A nanobody against an Enterobacter pilus chaperone domain

A surface made of strands and the loops between them poses an awkward chemical problem, because greasy side chains, charges and exposed backbone lie side by side. A binder has to cover the first without stranding the others away from water. That was the task on the pili assembly chaperone C-terminal domain-containing protein of Enterobacter sp. RHBSTW-00175.

The target sequence was: MSKLAASPSTPWDKLVWKTTGNTLVVSNPSPYVVRLSQQVKTLPSGNKGMLSKTWILPGETETIKMEKPVTDSQIKIFPASRFGIAVNDYTAAVNK

The starting nanobody, 119 residues long, was: QVQLVESGGGLVQAGGSLRLSCAASGSISDLLISGWYRQAPGKQRELVATIDFNGNIAYADSVKGRFTISRDNAKNTVYLQMNSLKPEDTAVYYCRHTDLYGGRPYSYWGQGTQVTVSS

The two are predicted to dock like this:
Amino acid sequence: MSKLAASPSTPWDKLVWKTTGNTLVVSNPSPYVVRLSQQVKTLPSGNKGMLSKTWILPGETETIKMEKPVTDSQIKIFPASRFGIAVNDYTAAVNK
Amino acid sequence: QVQLVESGGGLVQAGGSLRLSCAASGSISDLLISGWYRQAPGKQRELVATIDFNGNIAYADSVKGRFTISRDNAKNTVYLQMNSLKPEDTAVYYCRHTDLYGGRPYSYWGQGTQVTVSS
């Protein structure tokens, strides 16, 4: 009998961000639900996008509509804890 | 069109090992992520292991240290080495590939392979 598994303190750091042409795709390859604000911003340009909801389920992949074509190599996201409480922002790489 | 075929399932005693393979037929264009999922009777399908296009790996807590996911890109094949098997690992195991085509993700699922672990 396993005990209840605790999610890692920063499960958003497992998200995979990839661009192909004009689109940005996020995937959650982990077994944990990742909670975050819908707003995302690529850096340094400040190009903005919106997730469809405030969570990404295990194994879920989403294409994100960005205001402008994605040329940046970094993305700033605004995570929340598993209880929905905002935490420090996080910056991840955007893969090509 | 991509078709995925799992193999390597079967009946094994607790503590034993199995190696699952998932071969893809057809052209895979821009692979994003591959993974293994499982579904036991009366339960929802759950993620077991993933490997992304950069080789980053994640596991469900219940299998960490016992299962190893790997990929052979030349053969378009993903593997799941399952060691120290427990009766609780009994399930149909499905492989999944997600490709990008024109910037859009498309997922393909295998038909599943049964793994049965007896005590």

Every structure and every effect on binding described here came from computation, and none was measured. Residues are numbered sequentially along each chain, with no antibody numbering scheme.

In the starting model, the binder's CDR1 lay against target K18 and P29, and its CDR2 against V16, K18, P29 and N95. CDR3 reached K18, T20, T23, V25, G59 and T61, while the framework met P58 and Y32. Each mutant was compared with the template, meaning the best design up to that point.

The substitution R104→G, in CDR3, was predicted to impair binding. The arginine had only grazed target T63, yet without it the nanobody had no reliable placement. So faint a contact hardly explained the result. Glycine allows far more backbone freedom, and it may have loosened the loop.

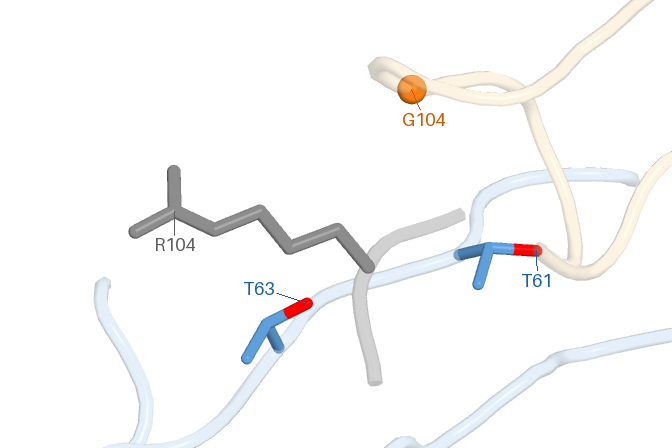
R104→G laid onto the template's pose near target T61 and T63, with the old side chain in gray, the new one in orange and the target's residues in blue. Here and below, any dashes link polar atoms that lie close in one sampled model; the text follows the consensus of the predictions, so the two can differ.

In CDR1, L32→P was computed to be unfavorable. The leucine had rested against target K18, whose long hydrocarbon stem makes a reasonable nonpolar partner. The mutant gave no trustworthy model of the complex. Proline has less reach and restricts the backbone, and either property could have disturbed the fit.

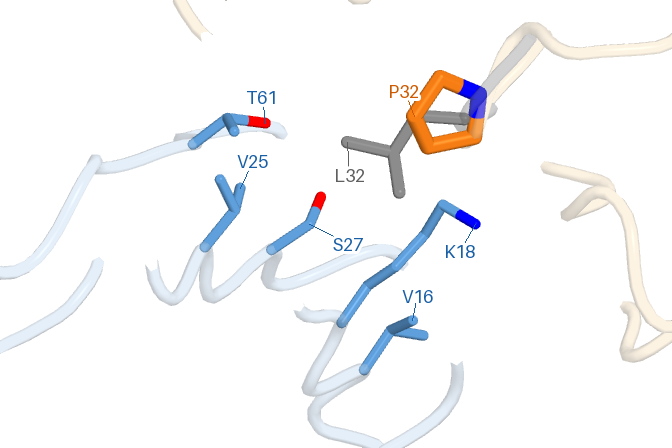
L32→P laid onto the template's pose, with target V16, K18, V25, S27 and T61.

The CDR3 mutant G103→L was predicted to bind worse. The glycine's backbone had formed a hydrogen bond with target T23, and with leucine there the model did not settle on a convincing pose. A branched, greasy side chain may have been hard to accommodate at this polar spot.

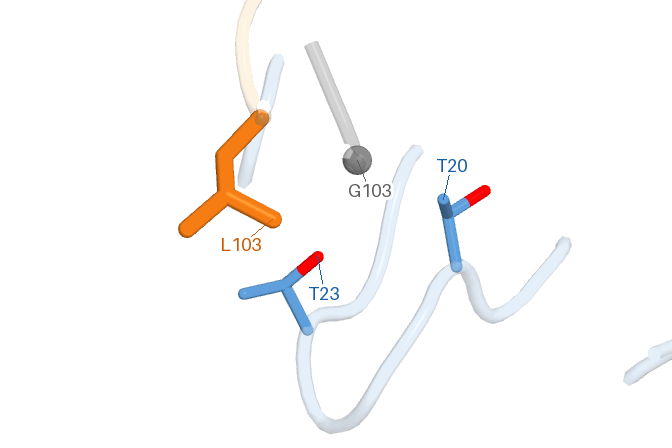
G103→L beside target T20 and T23.

I57→T, in CDR2, was predicted to improve binding, and this mutant became the template. Neither isoleucine nor threonine kept up any contact with the target, and the hydrogen bond from binder G103 to target T23 actually disappeared. The contacts therefore did not account for the gain, which may have come from an effect within the nanobody.

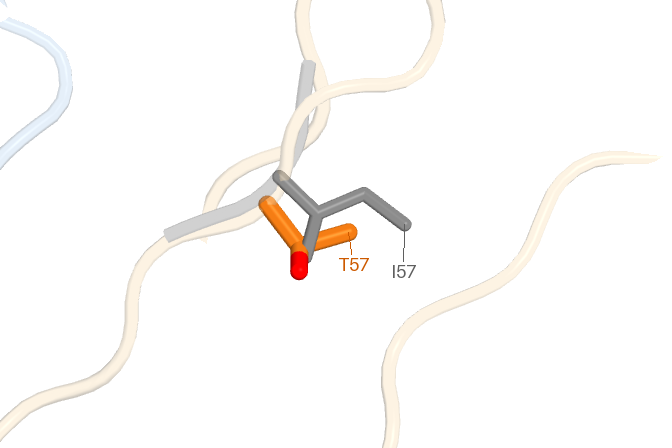
I57→T, with no target residue near enough to draw.

Replacing an acid in CDR3, D99→I, was predicted to be helpful, and it was carried forward alongside T57. Neither side chain engaged the target steadily, but the backbone of binder G103 regained its hydrogen bond to target T23. One possible reading was that isoleucine influenced the shape of the loop and helped it present its other residues.

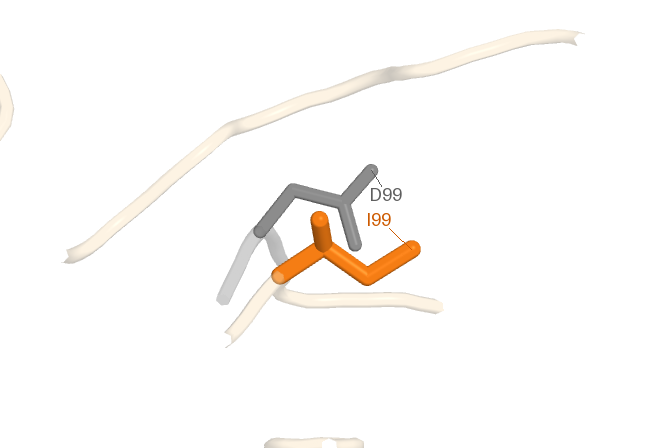
D99→I, with no target residue within drawing range.

Further along CDR3, P105→M was predicted to diminish binding sharply. The proline had sat against target T61, whereas the methionine mutant could not be placed with confidence. Methionine is nonpolar too, so greasiness alone was evidently not enough. The compact ring probably both fitted the strand surface and braced the loop.

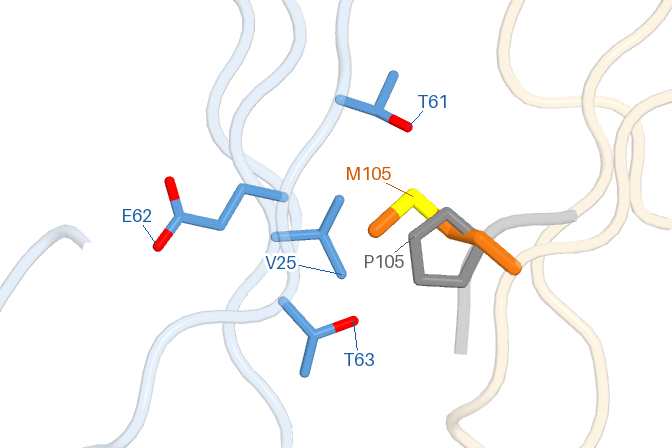
P105→M with target V25, T61, E62 and T63.

The mutant L100→N, also in CDR3, was predicted to bind much worse. Leucine had spanned target K18, T20 and V25, but asparagine kept only T20, and the bond between binder G103 and target T23 was lost as well. The side chains are similar in size, which suggested that a polar amide was a poor cover for a valine and a lysine stem.

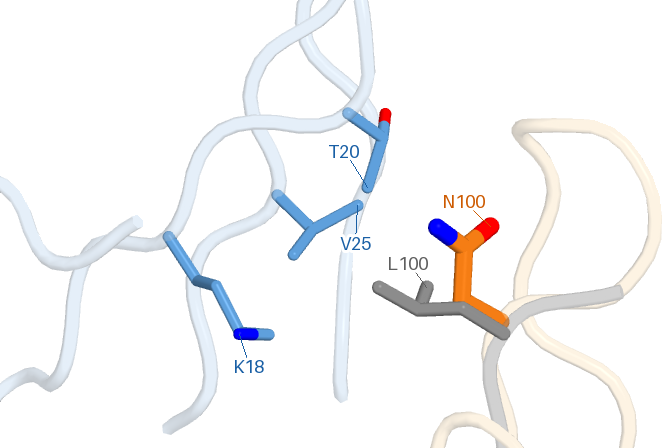
L100→N facing target K18, T20 and V25.

In CDR2, D52→W was computed to be strongly unfavorable. The aspartate had touched target V16, and tryptophan reached both V16 and P29. Meanwhile, the binder's neighboring F53 came away from V16, and G103 lost its hydrogen bond to target T23. The large indole seemed to win its extra contact by displacing other parts of the interface.

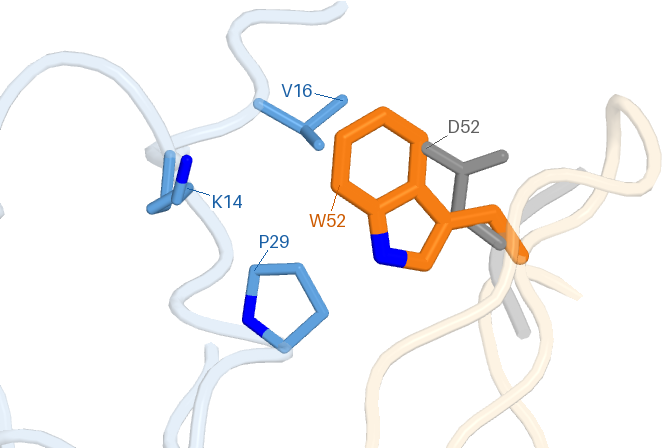
D52→W with target K14, V16 and P29.

Putting tryptophan into CDR1, L32→W, was predicted to be harmful. Where leucine had met target K18, the new ring lay against V16, W17 and K18 and formed a hydrogen bond with S27. However, binder I33 left target P29, and binder D52 and F53 both left V16. A residue that looked better connected on its own had apparently crowded out its neighbors.

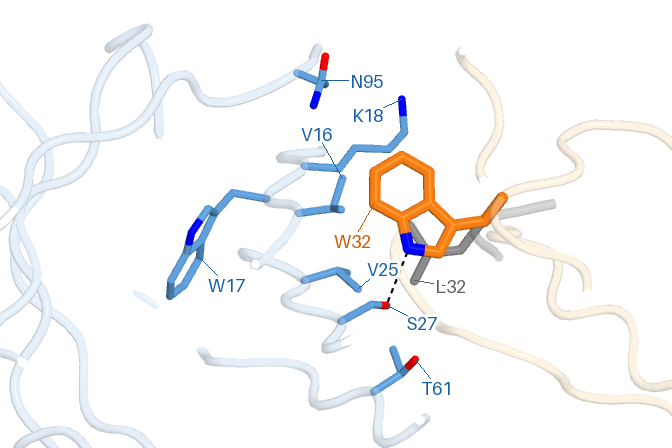
L32→W among target V16, W17, K18, V25, S27, T61 and N95.

The charge reversal R96→E, at the base of CDR3, was predicted to impair binding severely. In the template, the arginine donated a hydrogen bond to the backbone of target G59 and made a salt bridge with E60. No dependable pose emerged for the mutant. Glutamate cannot donate that bond, and it would probably have been repelled by E60.

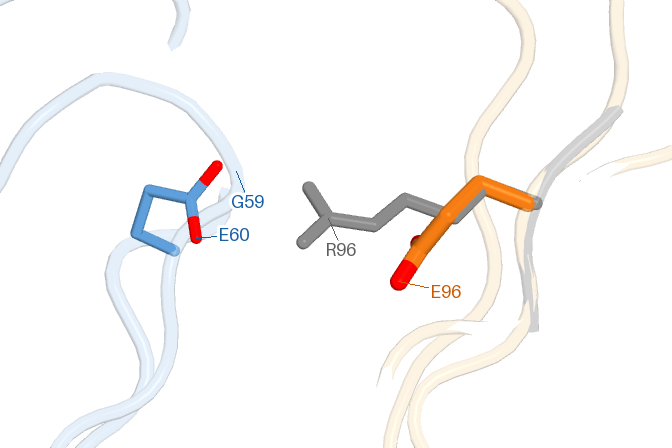
R96→E laid onto the template's pose, next to target G59 and E60.

Back in CDR2, D52→V was predicted to boost binding greatly, and it joined T57 and I99 in the template. Valine kept the aspartate's contact with target V16 and added P29, with no losses elsewhere. Tryptophan had reached those same residues, so the likely difference was size. Valine could replace a charge on this nonpolar patch while leaving room for binder F53.

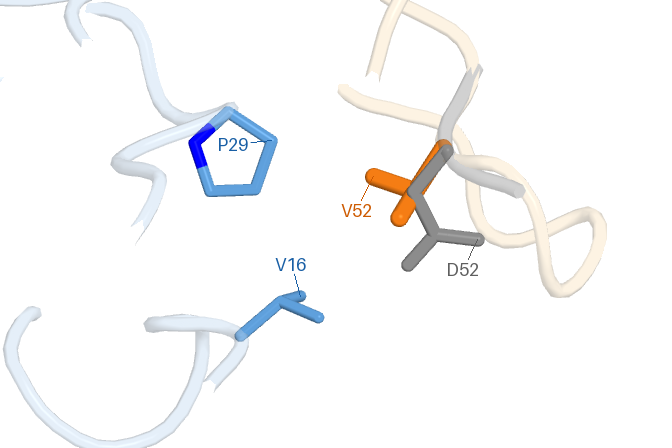
D52→V against target V16 and P29.

The conservative substitution L32→I was predicted to be harmless, though it offered no gain and was not kept. In this template the leucine touched both K18 and V25 of the target, while isoleucine touched only K18. Keeping a medium-sized aliphatic side chain seemed to matter more than that particular contact with V25.

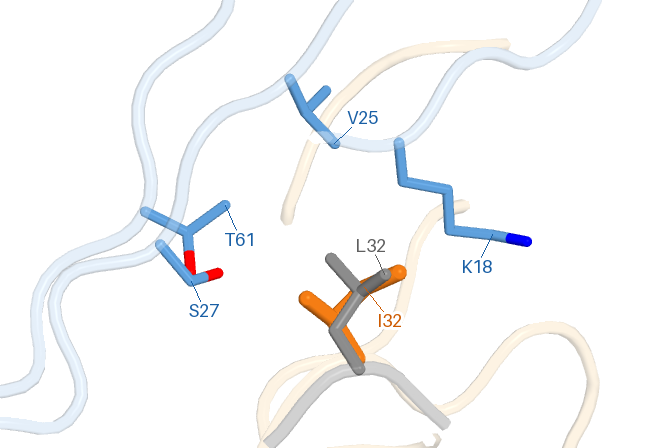
L32→I with target K18, V25, S27 and T61.

Elsewhere in CDR1, I28→V left predicted binding about the same. Neither residue had a lasting contact with the target, so trimming a single carbon presumably changed little at the interface. The template retained its isoleucine.

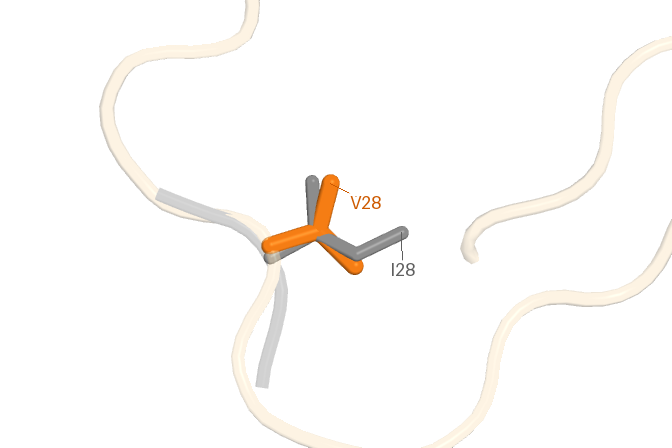
I28→V, with no target residue close enough to show.

With L32→K, the nanobody was predicted to bind far worse. The leucine's contacts with target K18 and V25 gave way to a complex that could not be modelled reliably. Lysine would have brought a positive charge close to K18 and next to a nonpolar valine, a plausible reason why it fared so differently from isoleucine.

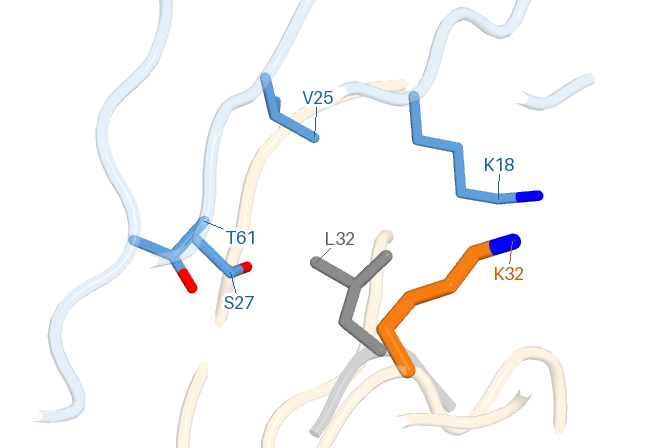
L32→K laid onto the template's pose, near target K18, V25, S27 and T61.

In CDR3, G103→N was computed to be roughly neutral, and the glycine stayed. The backbone hydrogen bond to target T23 was exchanged for a hydrogen bond to T20, with the asparagine resting against T23. The position could thus accept a side chain. Asparagine may have suited these threonines, or the loop's backbone shape, better than leucine had, although leucine was tried on an earlier template.

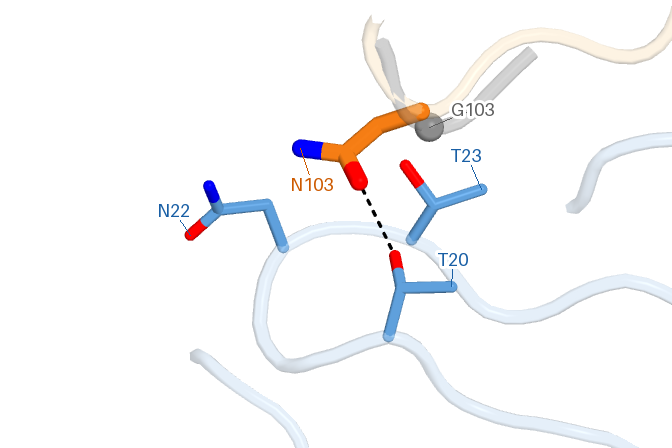
G103→N with target T20, N22 and T23.

The CDR2 substitution T50→D was predicted to diminish binding. Threonine had both leaned on target P29 and formed a hydrogen bond with its backbone. Aspartate kept the touch but lost the bond, and binder L32 slipped off target V25. The likely cause was that a carboxylate, unlike a hydroxyl, has no hydrogen to offer a backbone carbonyl.

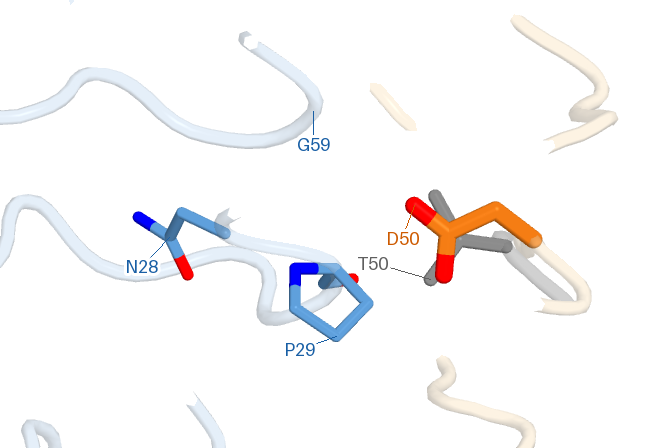
T50→D beside target N28, P29 and G59.

The best design overall carried I57→T, D99→I and D52→V. It was predicted to bind far better than the starting nanobody, and its interface was modelled with confidence.

Its sequence was: QVQLVESGGGLVQAGGSLRLSCAASGSISDLLISGWYRQAPGKQRELVATIVFNGNTAYADSVKGRFTISRDNAKNTVYLQMNSLKPEDTAVYYCRHTILYGGRPYSYWGQGTQVTVSS

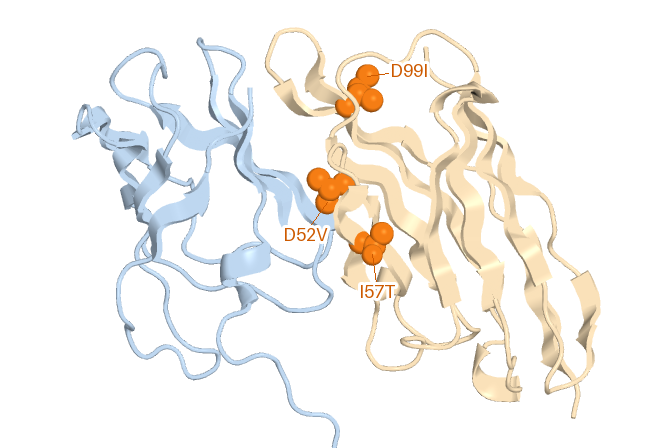
The whole final complex, with the target in pale blue, the binder in pale orange and the side chains that differ from the start as orange spheres.

Taken together, the predictions favored closely fitting nonpolar side chains over the target's V16, P29, V25 and the stem of K18. That meant a small valine at binder position 52, which gave the largest predicted gain, and leucine or isoleucine at 32. Binder I33 and F53 shared this surface, and framework L47 and D61 met target P58 and Y32, but none of those positions was varied.

Among the polar contacts, the predictions favored threonine at binder position 50 for the backbone of target P29, and arginine at 96 for G59 and E60. In CDR3 they favored proline at 105 against target T61, glycine or asparagine at 103, and arginine over glycine at 104. Leucine was preferred to asparagine at 100, although it was not among the final model's steady contacts. Away from the interface, T57 and I99 were favored for reasons that remained uncertain.

The choices the predictions discouraged were tryptophan at 32 or 52, proline or lysine at 32, an acid at 50 or 96, leucine at 103 and methionine at 105. On this target, a new contact was not enough for a predicted gain when it came at the expense of its neighbors.